The target is mammalian retinoic acid receptor responder protein 2.

Target sequence: MKCLLISLALWLGTVGTRGTEPELSETQRRSLQVALEEFHKHPPVQLAFQEIGVDRAEEVLFSAGTFVRLEFKLQQTNCPKKDWKKPECTIKPNGRRRKCLACIKMDPKGKILGRIVHCPILKQGPQDPQELQCIKIAQAGEDPHGYFLPGQFAFSRALRTK

Starting minibinder sequence: SNVTEKEIKDLFDEILEYAEKLIKKFPHAKKELDKYMKQLRKLEKEMLKANKEEPQKIPEIYLRYHVVENKIIALGYKLEQ

Backbone model:
Amino acid sequence: MKCLLISLALWLGTVGTRGTEPELSETQRRSLQVALEEFHKHPPVQLAFQEIGVDRAEEVLFSAGTFVRLEFKLQQTNCPKKDWKKPECTIKPNGRRRKCLACIKMDPKGKILGRIVHCPILKQGPQDPQELQCIKIAQAGEDPHGYFLPGQFAFSRALRTK
Amino acid sequence: SNVTEKEIKDLFDEILEYAEKLIKKFPHAKKELDKYMKQLRKLEKEMLKANKEEPQKIPEIYLRYHVVENKIIALGYKLEQ
């Protein structure tokens, strides 16, 4: 009686998108931090934003390093943007939200070979320019005449590589 | 595909608030910034109307928003030097 009803009510009521998020690899977690840092450099951003869910995380190994593609959501906090790393910053319930695409490539030592972060407030349907820029980031440091060789792709960590 | 009224308000409020902050810090730039803010308020009305009546017009209005946004951001960099 007690555990079934309690579990169902609590999990169904609170687990929306957040409870189904994939666990991020260390490289993906670092990539998210790079994206957050880049986002907070935008001058009109006055308050810190926190990540409130990762919708997709893809990771591909290349010759020169690891490429990470993240789709995630941000929500505004009550903290100044300089404090975006502080864990005590709390989400504003009606704070502004962003849907973000980040593409980041790192060499084996963690050096950033390329990065792009795109967090539009308005999404304008399928947009190929951001995807083309992500392809460009994936190729950072690679031989221009080299392509993905069969069998060299790392399996993506996104739980729904769908 | 569907843009919400909150999303439109958030889009314009963010840049308008930044422009207001620049005016407070650099009062000598008020005249130029007020001009851009007036353009933004007009674009907000256009986008809200388009969202209800002709959503296919939103991409063009959004491009015009970015032209004004870029002018405000560039002015901010200049003022902060």

All structures and changes in binding described here are computational predictions, unconfirmed by measurement.

## Variant 1: D13→W

Computationally, the binder carrying D13→W binds less well than its parent, the starting design. In the binder's first helix, D13 only grazes target R96, whereas tryptophan rests against target Q46. Binder E17 loses its salt bridge to R96 while D10 gains one, and binder K6 comes close to that like-charged arginine. The disturbed charge pairing may outweigh the new contact, and D13 is kept.

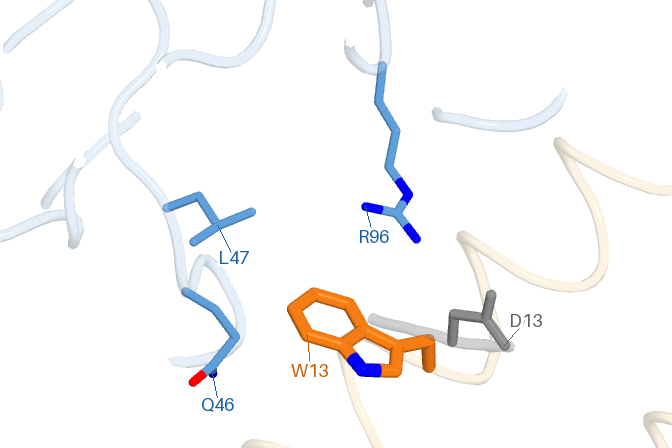
D13→W with target Q46, L47 and R96; in all close-ups the old side chain is gray, the new one orange and target residues blue. In every panel, a dashed line is a polar contact in that particular model; a bond that most other predictions lack is treated as absent in the text.

## Variant 2: K21→V

Due to K21→V, the predicted interaction is reinforced. Lysine and valine at this first-helix position both merely brush target Q46, so the contacts do not explain the gain. This variant becomes the parent.

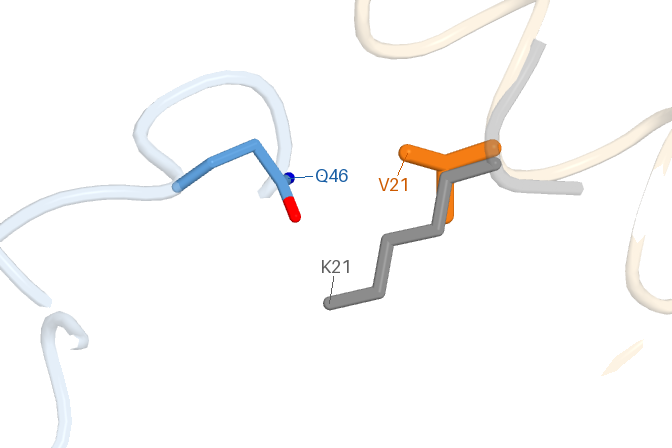
K21→V beside target Q46.

## Variant 3: Y77→K

With Y77→K in place, the target is predicted to be engaged about as well as by the parent. The tyrosine, in the third helix, lies against target P43. Lysine keeps only a glancing contact there, while binder E14 gains contact with target R96. The aromatic ring appears dispensable, but replacing it brings no advantage, and Y77 stays.

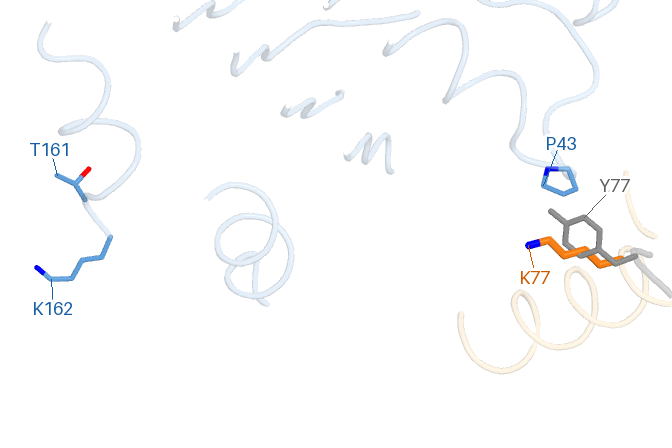
Y77→K with target P43, T161 and K162.

## Variant 4: L11→Y

With L11→Y applied, binding is presumably reduced. In the first helix, leucine meets the hydrophobic target residues I121 and L122. Tyrosine instead lies along target R98 and C119 to I121, hydrogen bonding to the backbone of C119, P120 and I121, and binder E7 gains a salt bridge to target K99. However, position 11 and binder M47 both lose L122, and binder Y62 loses target Q124. The new polar contacts apparently fail to compensate for the looser hold on this loop, and the change is dropped.

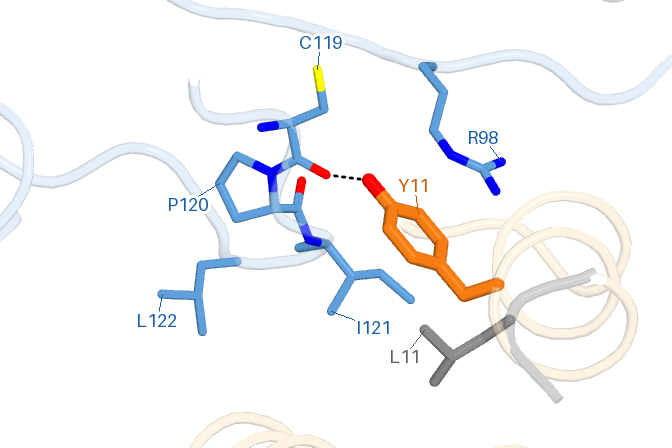
L11→Y with target R98, C119, P120, I121 and L122.

## Variant 5: I15→V

Modeling suggests that, upon I15→V, the binder retains its affinity. Isoleucine reaches from the first helix to target P44, while the shorter valine makes no consistent contact. Elsewhere, binder D10 forms a salt bridge with target R96 and binder I73 meets target P43, which may offset the loss. The parent keeps I15.

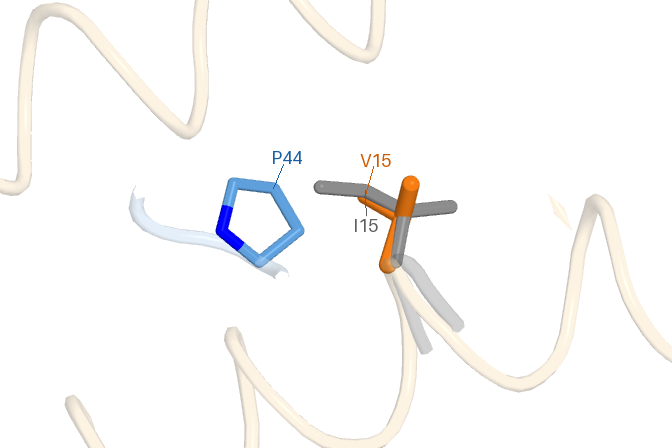
I15→V beside target P44.

## Variant 6: L11→M

In the calculations, the binder carrying L11→M binds more favorably than the parent. Methionine preserves leucine's contacts with target I121 and L122. Binder E7 gains the salt bridge to target K99 and binder E14 reaches I121, although binder M47 loses L122. Tyrosine at position 11 also brought the K99 bridge, so that bridge alone is an unlikely explanation. The flexible methionine plausibly allows it while staying in touch with both hydrophobic residues. This variant, carrying V21 and M11, becomes the parent.

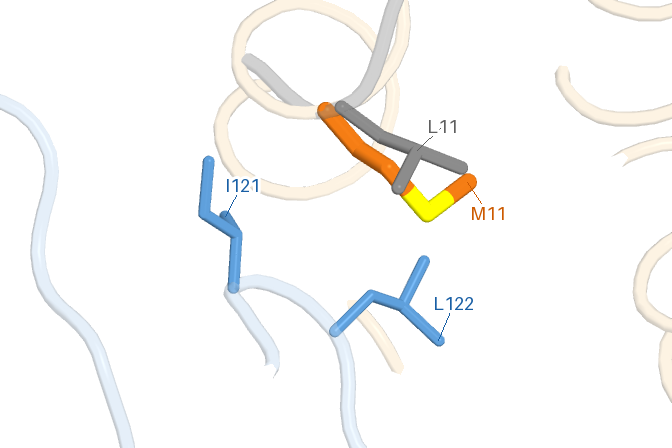
L11→M with target I121 and L122.

## Variant 7: D10→Q

Due to D10→Q, the modeled interaction is severely undermined. Both side chains extend from the first helix to target R96 and I121, but glutamine lacks a negative charge to complement the arginine. Binder K6 also loses its contact and backbone hydrogen bond with target N94. Near target L122, binder I8 and M47 replace V3. Charge loss and the release of N94 are plausible causes, and D10 is kept.

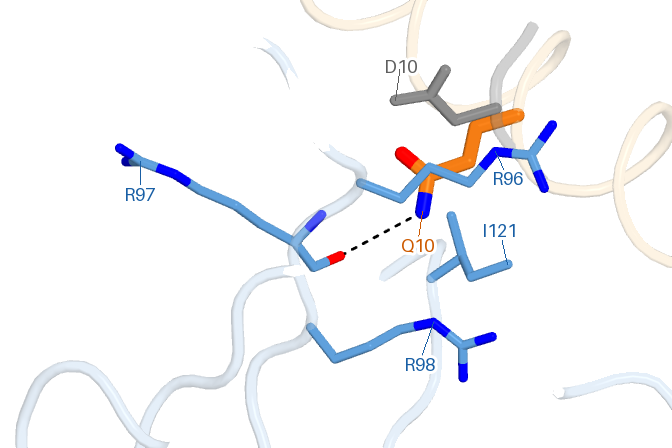
D10→Q with target R96, R97, R98 and I121.

## Variant 8: Y18→N

With Y18→N in place, the target is predicted to be engaged far less well than by the parent. The first-helix tyrosine covers target P43 and P44, and aromatic rings commonly stack well against prolines. The small, polar asparagine probably cannot supply that surface, although no reliable bound arrangement emerges, so its contacts are unknown. Y18 stays.

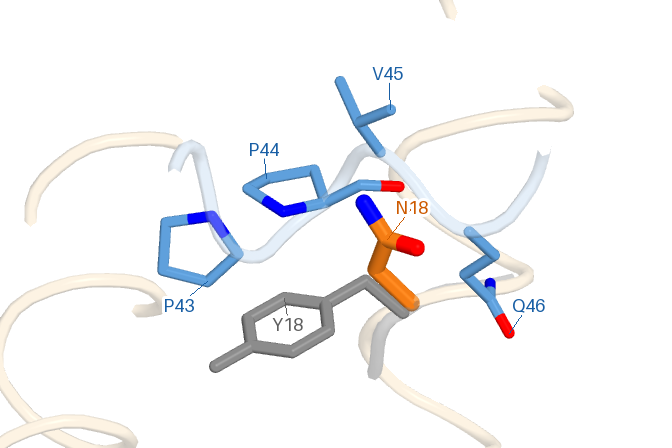
Y18→N, laid onto the parent's pose, with target P43, P44, V45 and Q46.

## Variant 9: E14→L

With E14→L applied, binding is presumably much reduced. The first-helix glutamate contacts target P44 and I121 and forms a salt bridge with target R98. Leucine touches P44 and R98 but cannot pair with the arginine's charge. Binder D10 gains a hydrogen bond to the backbone of target R97 but loses I121, and binder K6 draws back from target N94. The missing salt bridge is the likeliest cause, and the change is discarded.

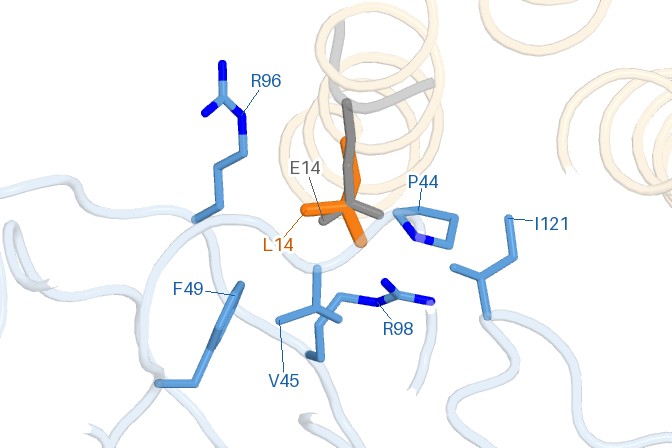
E14→L with target P44, V45, F49, R96, R98 and I121.

## Variant 10: E7→V

Modeling suggests that, upon E7→V, the binder loses much of its affinity. Near the start of the first helix, E7 forms a salt bridge with target K99. Valine contacts target I121 instead, while binder D10 loses its own contact with that residue. A small nonpolar contact seems a poor substitute for the charge pair, and E7 is retained.

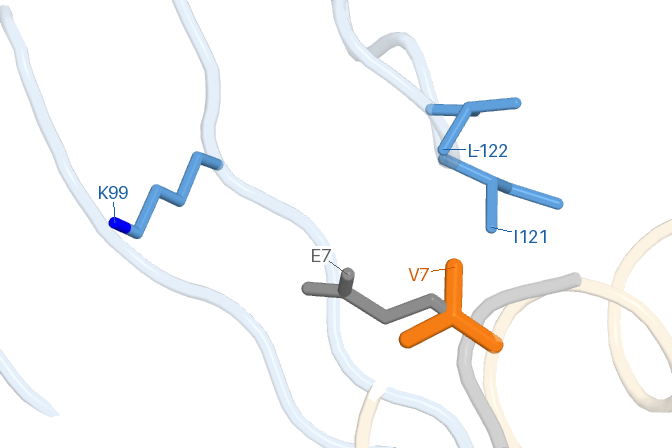
E7→V with target K99, I121 and L122.

## Variant 11: E7→I

Computationally, the binder carrying E7→I binds far less favorably than the parent. Isoleucine reaches both target I121 and L122, but the K99 salt bridge is again absent. Binder V3 also loses L122, and binder K6 loses target N94. The loss common to valine and isoleucine is the bridge, which suggests that charge matters more here than hydrophobic surface. The parent is unchanged.

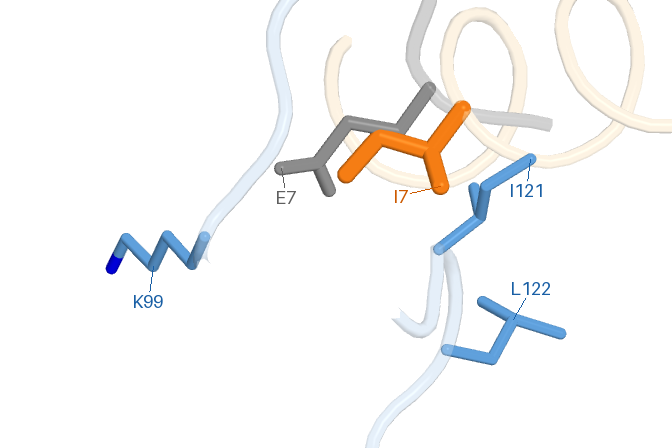
E7→I with target K99, I121 and L122.

## Variant 12: D10→Y

Due to D10→Y, the predicted interaction is greatly weakened. Tyrosine keeps aspartate's contacts with target R96 and I121 and adds both packing and a hydrogen bond with target R98. However, the negative charge is gone, binder K6 releases target N94, and binder E7 loses its bridge to target K99. The local gains apparently come at the expense of the preceding turn of the helix, and D10 stays.

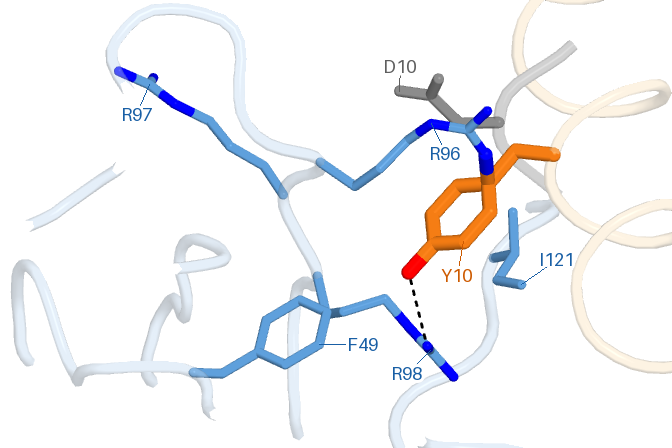
D10→Y with target F49, R96, R97, R98 and I121.

## Variant 13: P59→S

With P59→S in place, the target is expected to be engaged about as well as by the parent. In the third helix, proline rests against target Q124, whereas serine hydrogen bonds to it. The glutamine seems to accept either kind of partner, and P59 is retained.

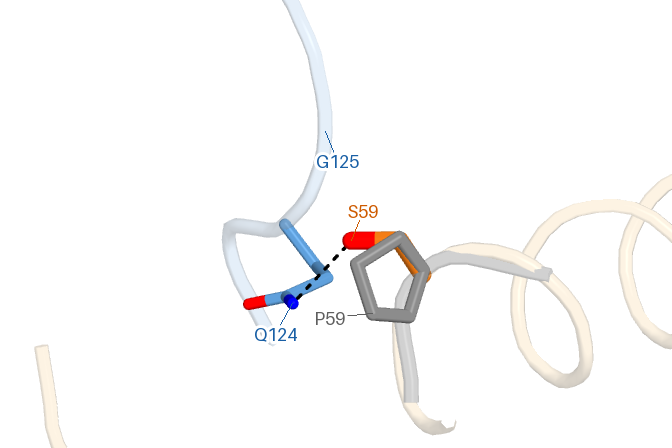
P59→S with target Q124 and G125.

## Variant 14: E14→Y

With E14→Y applied, predicted binding falls sharply. Tyrosine keeps the contacts with target P44 and I121, adds target V45 and R96, and hydrogen bonds to the V45 backbone, but gives up the R98 salt bridge. Binder D10 now pairs with both R96 and R98, while binder K6 loses target N94 and binder E7 loses target K99. Supplying R98 with another acid does not appear to make up for removing E14, and the change is dropped.

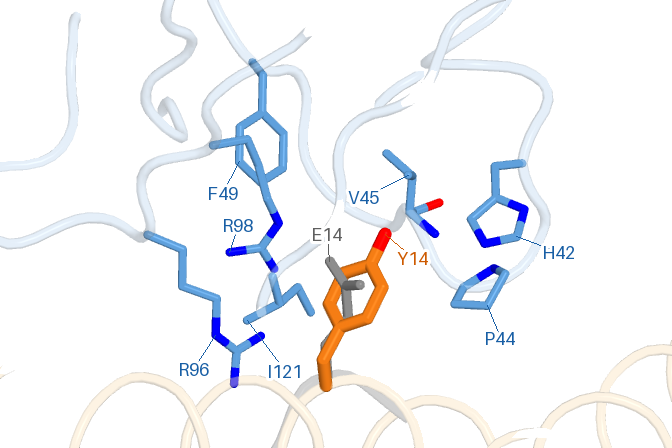
E14→Y with target H42, P44, V45, F49, R96, R98 and I121.

## Variant 15: D10→L

Modeling suggests that, upon D10→L, the binder loses a large part of its affinity. Leucine touches target R96 and I121 as aspartate does, yet the links from binder K6 to target N94 and from binder E7 to target K99 disappear. Glutamine, tyrosine and leucine all remove the charge, add bulk and cost the N94 contact, so these effects cannot be separated. D10 is kept.

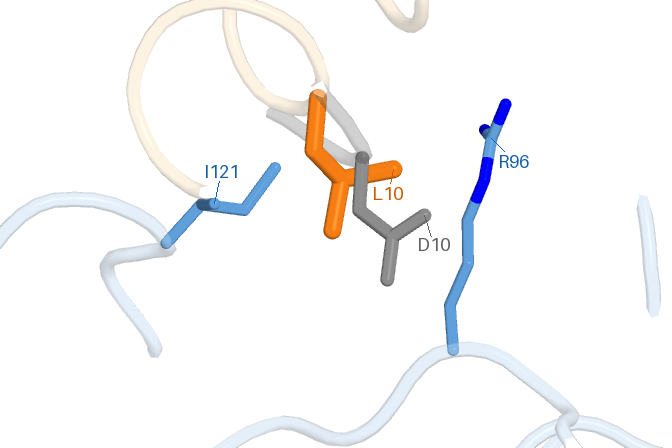
D10→L with target R96 and I121.

## Variant 16: E14→R

In the calculations, the binder carrying E14→R binds much less favorably than the parent. Arginine puts a positive charge where glutamate paired with target R98. Repulsion is a reasonable inference, but the variant has no dependable modeled placement from which to read contacts. E14 stays.

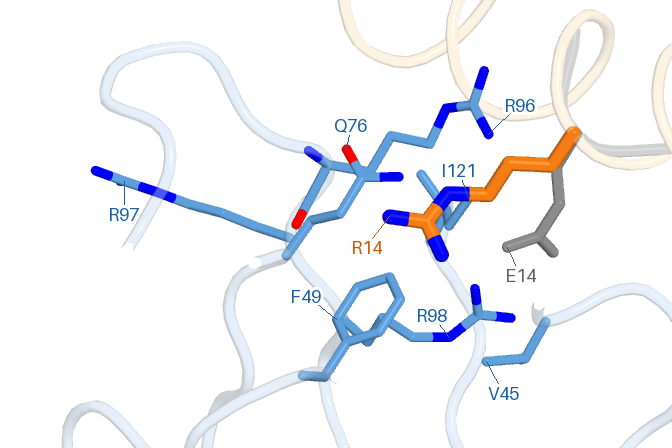
E14→R, laid onto the parent's pose, with target V45, F49, Q76, R96, R97, R98 and I121.

## Resulting design and target preferences

The best design overall is variant 6, which combines K21→V and L11→M. It is predicted to bind far better than the starting design, and its interface is modeled with confidence.

Final sequence: SNVTEKEIKDMFDEILEYAEVLIKKFPHAKKELDKYMKQLRKLEKEMLKANKEEPQKIPEIYLRYHVVENKIIALGYKLEQ

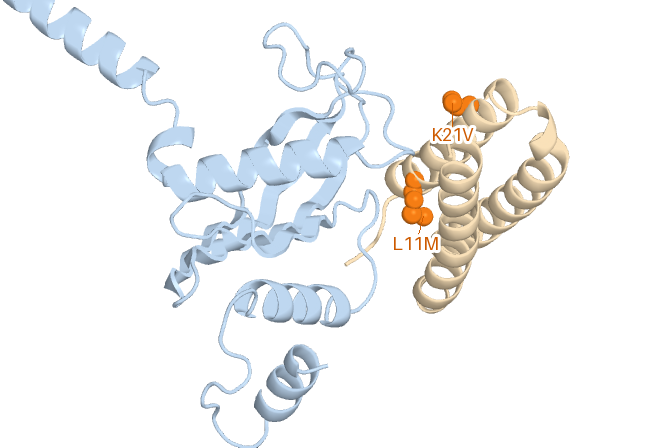
The final complex, with the target in pale blue, the binder in pale orange and the side chains that differ from the start as orange spheres.

The predictions favor an acidic face on the binder's first helix, opposite the target's basic residues. Binder E7 pairs with target K99, E14 with R98 and E17 with R96, while D10 lies against R96 and I121. Every replacement tried at positions 7, 10 and 14 carries a large predicted penalty, even when it adds packing or hydrogen bonds. Poorer variants also often lose the hydrogen bond from binder K6 to the backbone of target N94.

Beside these charges, the predictions favor a flexible hydrophobic side chain at binder position 11, with methionine preferred to leucine against target I121 and L122. They also favor tyrosine at position 18 over target P43 and P44, and valine over lysine at 21, for reasons the contacts leave open. Binder Y62 holds target L122 and Q124 but was not varied. Positions 15, 59 and 77 each tolerate the substitution tried. The changes to avoid, according to the models, are removing or reversing the charges at 7, 10 and 14, replacing Y18 with a small polar residue, and introducing a bulky aromatic at 11 or 13.